# Mutating a nanobody against a bacterial integrase SAM-like domain

Target sequence: MNEQKQLSEVIDLWKIDKKQYVKKSSFSAYTLLIENHLLPNFGNKIAIEEADVQNFVFQKLETGLSHKTIKDILIVLKMILKFGAKNKWLQYTPFDIQFPTEREKHTIEVLTKSDQKK

Starting nanobody sequence: QVQLQESGGGLVQAGGSLRLSCAASGRSVSDYTNGWFRQAPGTEREFVAAIVGFDGDTYYADSVKGRFTISIDKAKNTVYLQMNSLKPEDTAVYYCAASDDELIRGRYDYWGQGTQVTVSS

Predicted starting complex, target first:
């Protein structure tokens, strides 16, 4: 690995590249997930470890996000990490992330109504 | 742009197996998140499984996890749903779908016409 970058820097380069190949609506969906979730939690990191991603998932479940929404955040994160690794800006090892059952998610969703707007 | 055609549905006894196929034309299945959905009469369409085209990762509804397997055959441009240990509650019309944005909760703009699966007790 010859040139390390923070995730925010890799995101900027990924957005320039990705914008050329996707619909406007798809790019907007990625940007929303990046700005709301990836940048606040990982933007200044140069290494993203499975434990950090697992903690992020538990935190987002506590805010009332659905499993599907969190998995989509992870899909965008993986696209960015694969792009960064291909360009030798960071390392990426596939994650094995644990999700609790729907009953546990349902209990979390009744914690606040503001977290259900997403 | 892309057209999807399901096949492989039918009548099967509980505990049996079926494999559904979704033939895609127009664009490669590797360019989408490919999904299976199902709908029983009087219910909302529900998510069953998805496979992310760019990395092959899969996602399943809890009700089918361990019993159903989604896969793709790039050479045939086809998405499969292997359904094992079928239960009467799996009875539904099964639809294949594709999302351009590759997200599971993305907009599924492309849908097949559906194939009926009936599981007898």
């Amino acid at each position: 690995m010859n040139e390390q970058k923070q995730l925010s820097e890799v995101i900027d380069l990924w957005k320039i590249d990705k914008k050329q190949y996707v619909k406007k609506s798809s790019f907007s969906a990625y940007t929303l997930l990046i700005e709301n979730h990836l940048l606040p939690n990982f933007g200044n990191k140069i290494a993203i470890e499975e434990a950090d991603v697992q903690n992020f998932v538990f935190q987002k479940l506590e805010t009332g996000l659905s499993h599907k929404t969190i998995k989509d955040i992870l899909i965008v994160l993986k696209m960015i990490l694969k792009f960064g690794a291909k360009n030798k800006w960071l390392q990426y090892t596939p994650f094995d992330i644990q999700f609790p059952t729907e009953r546990e998610k349902h209990t979390i969703e009744v914690l606040t109504k503001s977290d259900q707007k997403k | 742009q892309v057209q999807l055609q399901e096949s492989g549905g039918g009548l099967v006894q509980a505990g049996g197996s079926l494999r559904l196929s979704c033939a895609a034309s127009g664009r490669s299945v590797s360019d989408y998140t490919n999904g299976w959905f199902r709908q029983a009469p009087g219910t909302e369409r529900e998510f069953v499984a998805a496979i992310v085209g760019f990395d092959g990762d899969t996602y399943y509804a809890d009700s089918v996890k361990g019993r159903f397997t989604i896969s793709i055959d790039k050479a045939k441009n086809t998405v499969y749903l292997q359904m094992n240990s079928l239960k009467p509650e799996d009875t539904a019309v099964y639809y294949c779908a594709a999302s351009d944005d590759e997200l599971i909760r993305g907009r599924y703009d492309y849908w097949g016409q559906g194939t009926q699966v009936t599981v007898s007790s």

The target is a bacterial integrase SAM-like N-terminal domain-containing protein. All structures and outcomes here are computed, so each verdict reflects a prediction and not an assay. Residues are numbered sequentially along each chain, without an antibody numbering scheme.

The site is mostly helical. The target's Tyr30, Ile75 and Met79 offer a hydrophobic surface, accompanied by polar Ser26, acidic Asp72 and many lysines, including Lys23, Lys68, Lys71, Lys78 and Lys82. The nanobody meets this site mainly through its CDR2 and CDR3 loops. Every mutation is in the nanobody, and each trial is compared with the baseline, the best design so far.

## Trial 1: Phe54Tyr

With Phe54Tyr in CDR2, the modelled interface deteriorates. Phenylalanine rests against the target's Met79 and Lys82, whereas tyrosine lies against Lys78 and Lys82. The added hydroxyl may draw the ring away from a useful hydrophobic contact with methionine. The starting design remains the baseline.

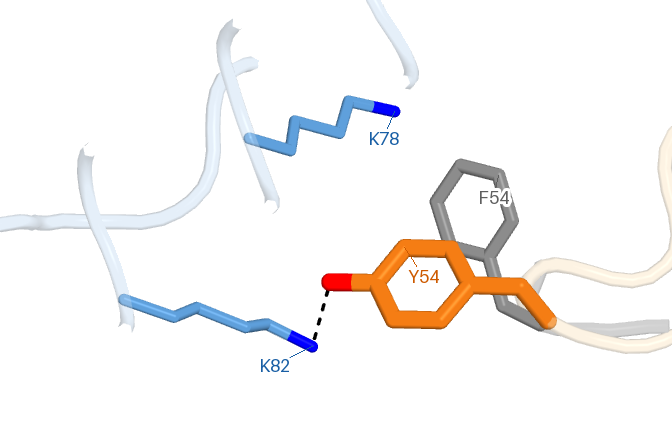
Phe54Tyr beside target Lys78 and Lys82, with the old binder laid onto the new pose (old side chain gray, new orange, target residues blue). Each close-up shows one of several predicted models, with close polar atoms joined by dashes; a bond that most other predictions lack is treated as absent in the text.

## Trial 2: Tyr59Met + Leu103Gln

Tyr59Met + Leu103Gln makes the modelled interface deteriorate sharply. In the baseline, Tyr59 of CDR2 leans on target Lys71, while Leu103 of CDR3 nestles among target Tyr30, Leu33, Asp72 and Ile75. The variant cannot be placed reliably, so its contacts are unknown. A polar amide probably suits leucine's largely hydrophobic surroundings poorly, but either mutation could be responsible, and neither is kept.

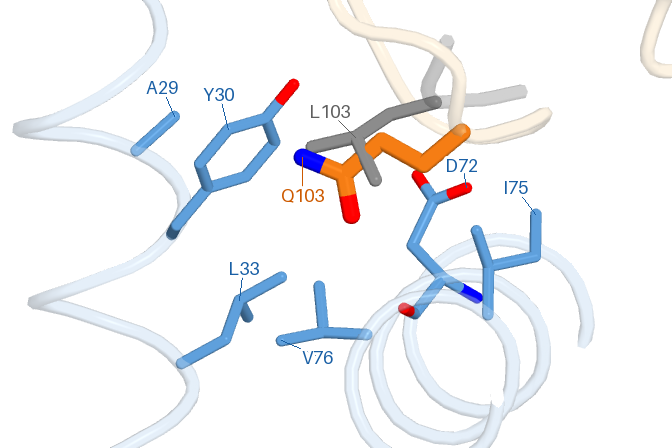
Leu103Gln near target Tyr30, Leu33, Asp72 and Ile75, with the variant laid onto the earlier design's pose.

## Trial 3: Glu102Tyr + Leu103Ile

Under Glu102Tyr + Leu103Ile, the modelled interface deteriorates greatly. The nanobody's Glu102 originally touches target Met79, and no dependable arrangement emerges for the variant. Tyrosine may be too bulky here, or isoleucine, which branches nearer the backbone, may fit leucine's space badly. The pair is discarded.

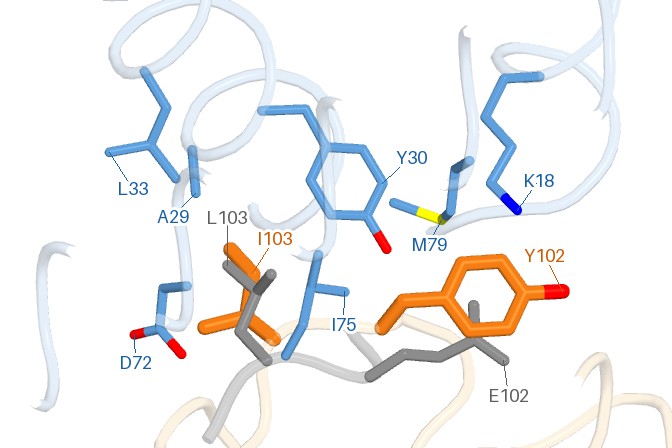
Glu102Tyr + Leu103Ile with target Tyr30, Leu33, Ile75 and Met79.

## Trial 4: Asp101Asn + Leu103Tyr

The CDR3 pair Asp101Asn + Leu103Tyr causes a large deterioration of the modelled interface. Baseline Asp101 sits against target Ser26 and Tyr30, with a backbone hydrogen bond to the latter. Asparagine removes its charge, while tyrosine puts a large ring in leucine's place. Either could explain why the nanobody's position becomes uncertain, and the baseline stands.

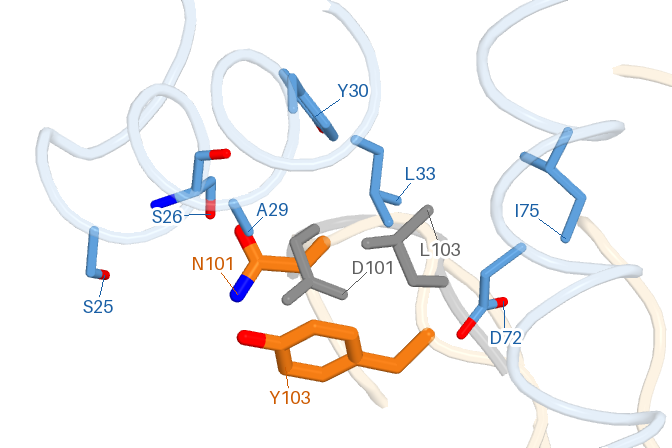
Asp101Asn + Leu103Tyr near target Ser26, Tyr30 and Ile75, with the variant superimposed on the earlier pose.

## Trial 5: Asp55Trp

When Asp55Trp is introduced into CDR2, the modelled interface deteriorates severely. Aspartate forms a salt bridge with target Lys78, which a bulky, neutral indole cannot reproduce. The variant has no trustworthy pose, so lost charge pairing and crowding are only possible explanations. Asp55 stays.

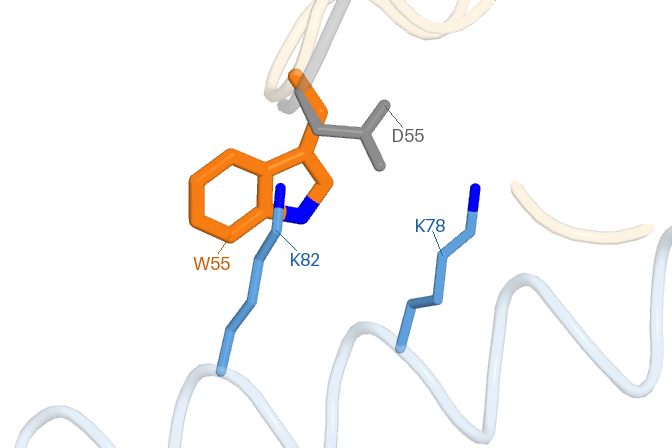
Asp55Trp beside target Lys78 and Lys82, with the variant laid onto the earlier pose.

## Trial 6: Leu103Gly + Ile104Asn

Leu103Gly + Ile104Asn leads to a steep deterioration of the modelled interface. Baseline Ile104 contacts target Lys68, Lys71 and Ile75 and makes a backbone hydrogen bond to Asp72. Together, the mutations remove adjacent hydrophobic side chains that both reach target Ile75, plausibly leaving CDR3 without an anchor. No reliable placement is found, and both are dropped.

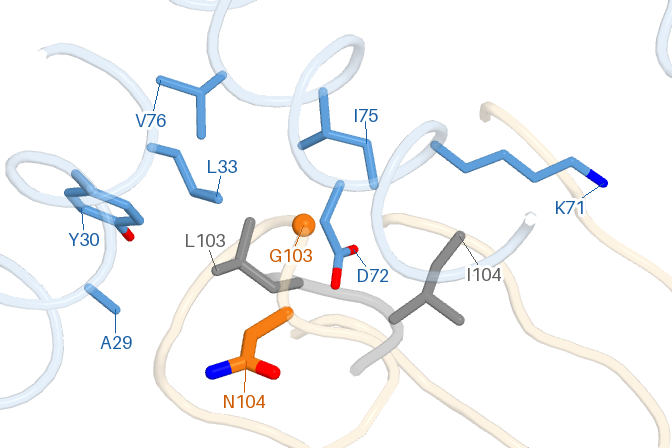
Leu103Gly + Ile104Asn near target Tyr30, Lys71, Asp72 and Ile75, with the variant overlaid on the earlier pose.

## Trial 7: Arg105Ser + Asp109Gly

With Arg105Ser + Asp109Gly in CDR3, the modelled interface improves greatly. Arginine lies against target Lys68, Thr69 and Asp72 and hydrogen-bonds to Thr69. Serine keeps the Lys68 contact and the backbone hydrogen bond to Asp72, and exchanges the Thr69 bond for another to Asp72. The nanobody's Asp109 only grazes target Lys23, and glycine makes no lasting contact. Framework Phe47 also leaves target Lys68.

A small hydroxyl side chain may serve target Asp72 without bringing positive charge close to Lys68. Glycine could also help by changing how the loop bends, so the credit belongs to the pair. Both enter the baseline.

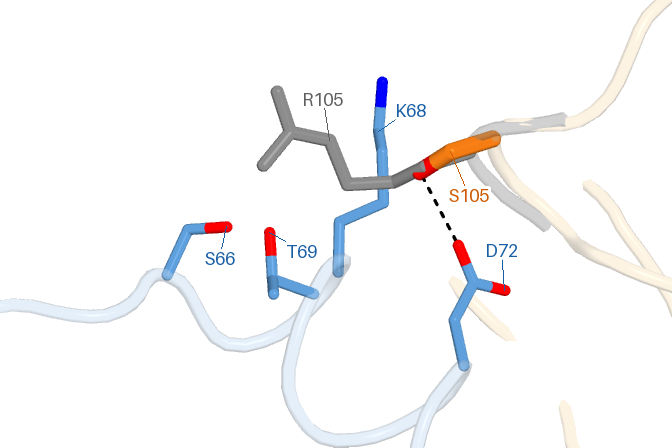
Arg105Ser with target Ser66, Lys68, Thr69 and Asp72.

## Trial 8: Phe54Ile + Ser105Pro

After Phe54Ile + Ser105Pro, the modelled interface deteriorates sharply. In the current baseline, Phe54 covers target Ile75, Lys78 and Met79, and Ser105 hydrogen-bonds to target Asp72. Isoleucine lacks the broad aromatic face, and proline has neither a hydroxyl nor a backbone NH to donate. Either loss could matter, but the variant's pose is too uncertain to tell. Neither mutation is retained.

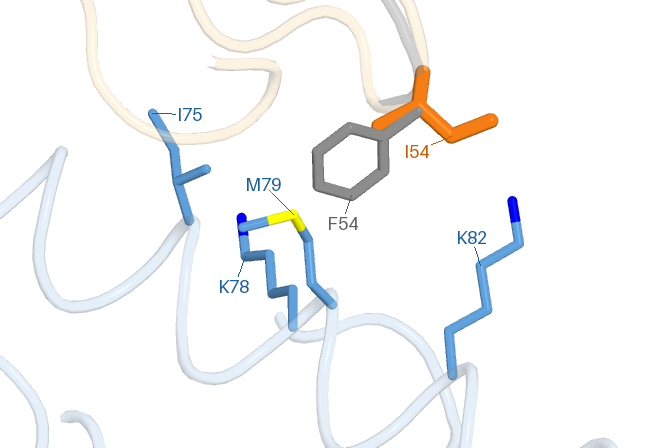
Phe54Ile near target Ile75, Lys78, Met79 and Lys82, with the variant laid onto the earlier pose.

## Trial 9: Glu102Leu

Glu102Leu improves the modelled interface. In the baseline, this CDR3 glutamate only brushes target Lys18, Tyr30, Ile75 and Met79. Leucine settles against Met79, and the nanobody's neighbouring Asp101 gains a hydrogen bond to target Ser26. An aliphatic side chain probably complements methionine better than a carboxylate that prefers water. Leu102 joins Ser105 and Gly109 in the baseline.

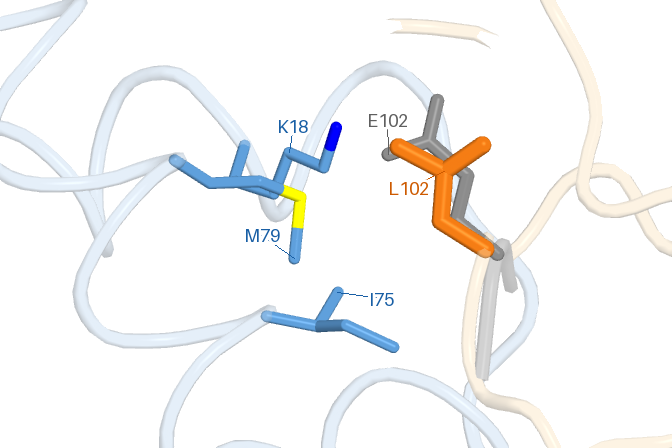
Glu102Leu with target Lys18, Ile75 and Met79.

## Trial 10: Leu103Met + Ile104Lys

Combining Leu103Met + Ile104Lys makes the modelled interface deteriorate severely. Both original side chains touch target Ile75, and the variant cannot be positioned with confidence. The new lysine may be repelled by target Lys68 and Lys71, while flexible methionine may fill leucine's space less snugly. The baseline is unchanged.

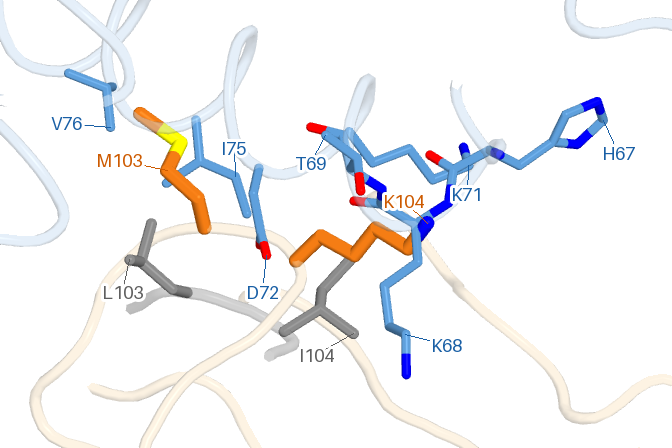
Leu103Met + Ile104Lys near target Lys68, Lys71, Asp72 and Ile75, with the variant superimposed on the earlier pose.

## Trial 11: Asp101Arg

Asp101Arg produces a large deterioration of the modelled interface. Arginine still touches target Ser26 and keeps the backbone hydrogen bond to Tyr30, but loses the hydrogen bond to Ser26 and the packing against Tyr30. The pose shifts, separating nanobody Leu102 from target Met79 and breaking a salt bridge between framework Lys65 and the target's own Glu102. Nanobody Arg107 moves away from the like-charged target Lys23, evidently without compensating. A short hydrogen-bond acceptor seems better suited here, and Asp101 stays.

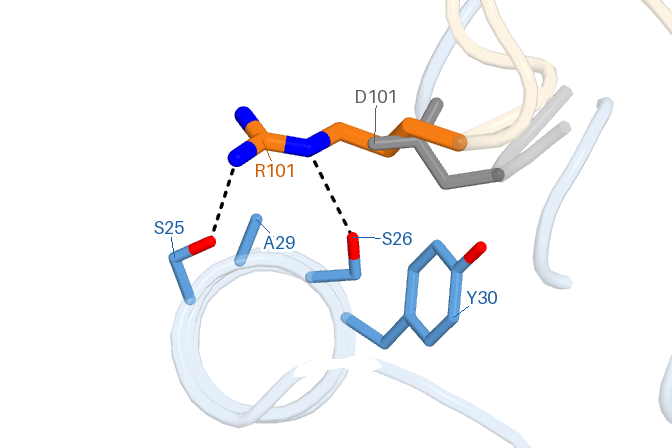
Asp101Arg with target Ser25, Ser26, Ala29 and Tyr30.

## Trial 12: Asp55Glu

With Asp55Glu, the modelled interface deteriorates greatly. The longer side chain forms its salt bridge with target Lys82 instead of Lys78. Nanobody Asp57 switches from target Lys71 to Lys78, and nanobody Asp101 loses its hydrogen bond to target Ser26. Since the charge is the same, reach appears to matter: one extra methylene can reassign the partners on a lysine-rich surface. The mutation is dropped.

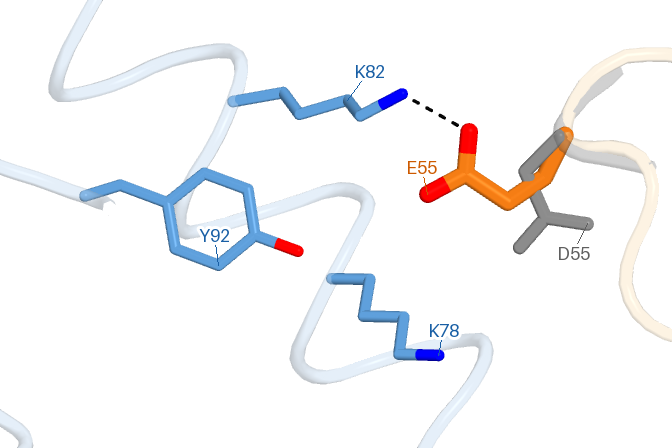
Asp55Glu near target Lys78, Lys82 and Tyr92, with the old binder laid onto the new pose.

## Trial 13: Asp101Arg + Ile104Val

Under Asp101Arg + Ile104Val, the modelled interface deteriorates steeply. Arginine now lies along target Ser26, Ala29 and Tyr30, hydrogen-bonding to Ser25 in place of Ser26. Valine touches target Lys68 but no longer Lys71 or Ile75, and nanobody Leu102 loses target Met79. New contacts from nanobody Phe47 to target Lys68 and from nanobody Asp57 to target Lys78 apparently fail to offset these losses. Neither mutation is carried forward.

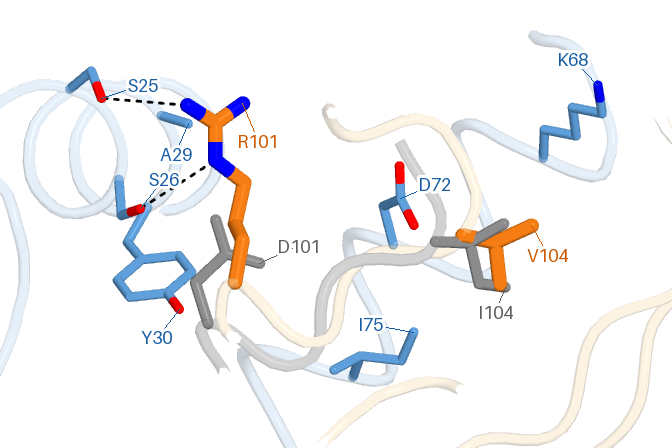
Asp101Arg + Ile104Val with target Ser25, Ser26, Tyr30, Lys68 and Ile75.

## Trial 14: Ile104Val

Ile104Val alone makes the modelled interface deteriorate sharply. Valine preserves the contact with target Lys68 and the backbone hydrogen bond to Asp72 but, one carbon smaller, misses Lys71 and Ile75. Elsewhere, nanobody Asp57 moves from target Lys71 to Lys78, while nanobody Lys65 and Asp101 lose their respective bonds to target Glu102 and Ser26. Isoleucine's extra reach probably helps seat the loop, and it remains in the baseline.

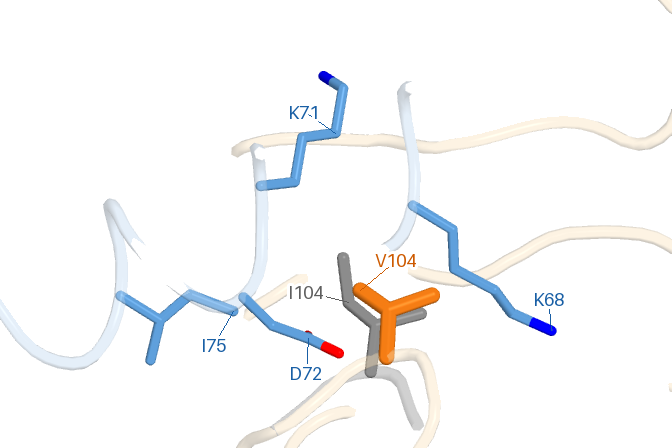
Ile104Val with target Lys68, Lys71, Asp72 and Ile75.

## Trial 15: Ile104Val + Arg107Pro

For Ile104Val + Arg107Pro, the result is a large deterioration of the modelled interface. Proline removes the CDR3 arginine's positive charge from beside target Lys23 and makes no stable contact itself. Valine again misses target Lys71 and Ile75, and nanobody Phe54 also loses Ile75. Any relief of repulsion seems too small to make up for the poorer packing, though proline may carry its own cost. Both are discarded.

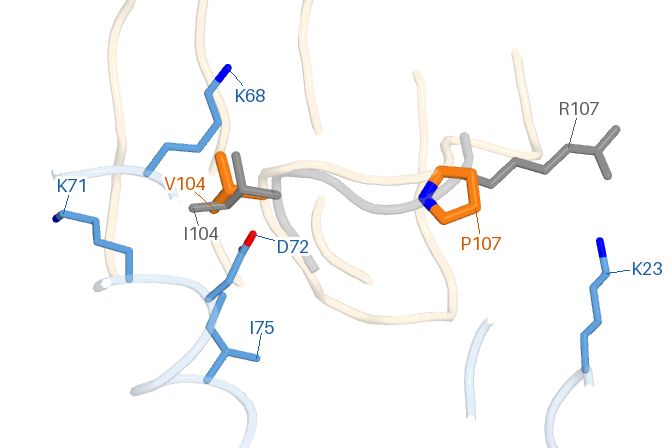
Ile104Val + Arg107Pro with target Lys23, Lys68, Lys71, Asp72 and Ile75.

## Trial 16: Val52Ile + Ile104Val

With Val52Ile + Ile104Val, the modelled interface deteriorates severely. Isoleucine at CDR2 position 52 touches target Ile75 just as valine does, while Val104 shows the same missing contacts as before. Nanobody Asp57 trades target Lys71 for Lys78, nanobody Thr58 loses its backbone hydrogen bond to Lys71, and nanobody Tyr59 leaves target Lys68. A carbon added in CDR2 apparently cannot replace the one removed from CDR3, and the baseline holds.

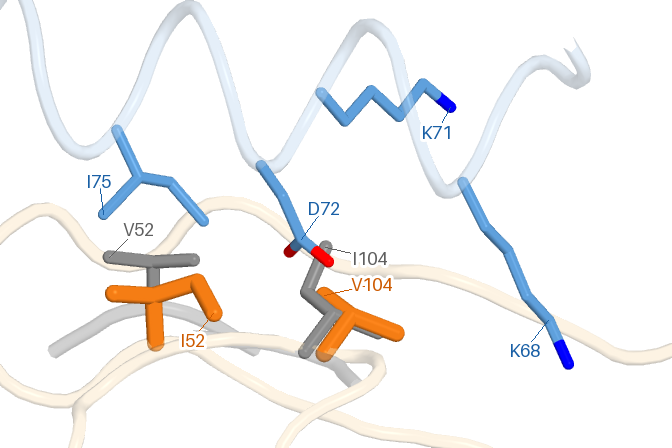
Val52Ile + Ile104Val with target Lys68, Lys71, Asp72 and Ile75.

## Trial 17: Tyr32Phe + Asp101Arg

Tyr32Phe + Asp101Arg causes the modelled interface to deteriorate greatly. Neither ring at CDR1 position 32 makes persistent contact with the target. Arginine retains the packing against target Ser26 and Tyr30 and the backbone hydrogen bond to Tyr30, but lacks the hydrogen bond to Ser26. That loss and the charge reversal are common to every Arg101 variant, making them plausible causes. Neither mutation is kept.

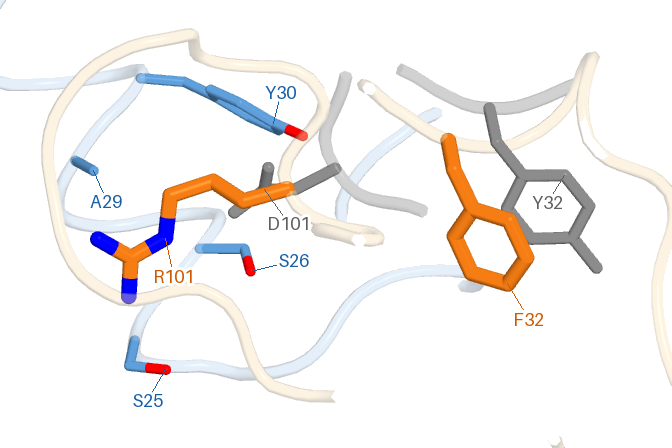
Tyr32Phe + Asp101Arg with target Ser25, Ser26, Ala29 and Tyr30.

## The resulting design: Glu102Leu + Arg105Ser + Asp109Gly

The best design is the one reached in trial 9, with all its mutations in CDR3. Its modelled interface is confidently predicted and greatly improved over the start, although actual binding remains untested.

Final nanobody sequence: QVQLQESGGGLVQAGGSLRLSCAASGRSVSDYTNGWFRQAPGTEREFVAAIVGFDGDTYYADSVKGRFTISIDKAKNTVYLQMNSLKPEDTAVYYCAASDDLLISGRYGYWGQGTQVTVSS

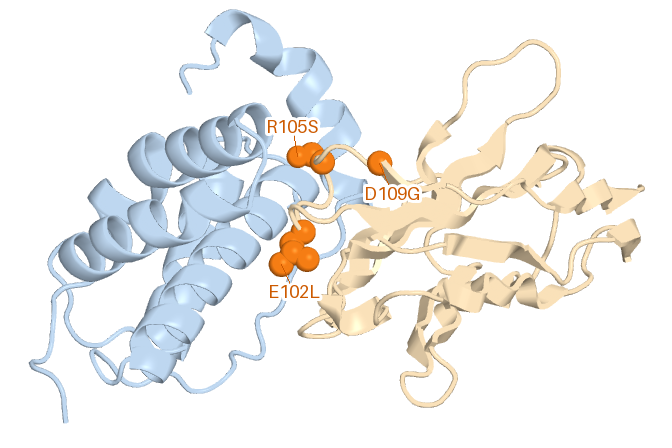
The whole final complex, with the target pale blue, the nanobody pale orange and the side chains that differ from the start as orange spheres.

## What this target wants from a binder

The predictions favor a hydrophobic run in CDR3: Leu102 against target Met79, Leu103 against target Tyr30 and Ile75, and Ile104 reaching target Lys68, Lys71 and Ile75. Single mutations support the choices at 102 and 104. The case for Leu103 is less direct, because each unsuccessful replacement comes with a second mutation. Short polar side chains are favored on either side of this run, with Asp101 hydrogen-bonding to target Ser26 and Ser105 to target Asp72, though serine's benefit is seen only together with Gly109.

In CDR2, the predictions favor Phe54 over target Ile75 and Met79, and Asp55 paired with target Lys78. The best model also has nanobody Asp57, Thr58 and Tyr59 engaging target Lys71. The changes to avoid in the binder are arginine at 101, valine at 104, tyrosine at 54, and glutamate or tryptophan at 55. At this site, predicted fit depends on side-chain length and shape as well as on chemical class.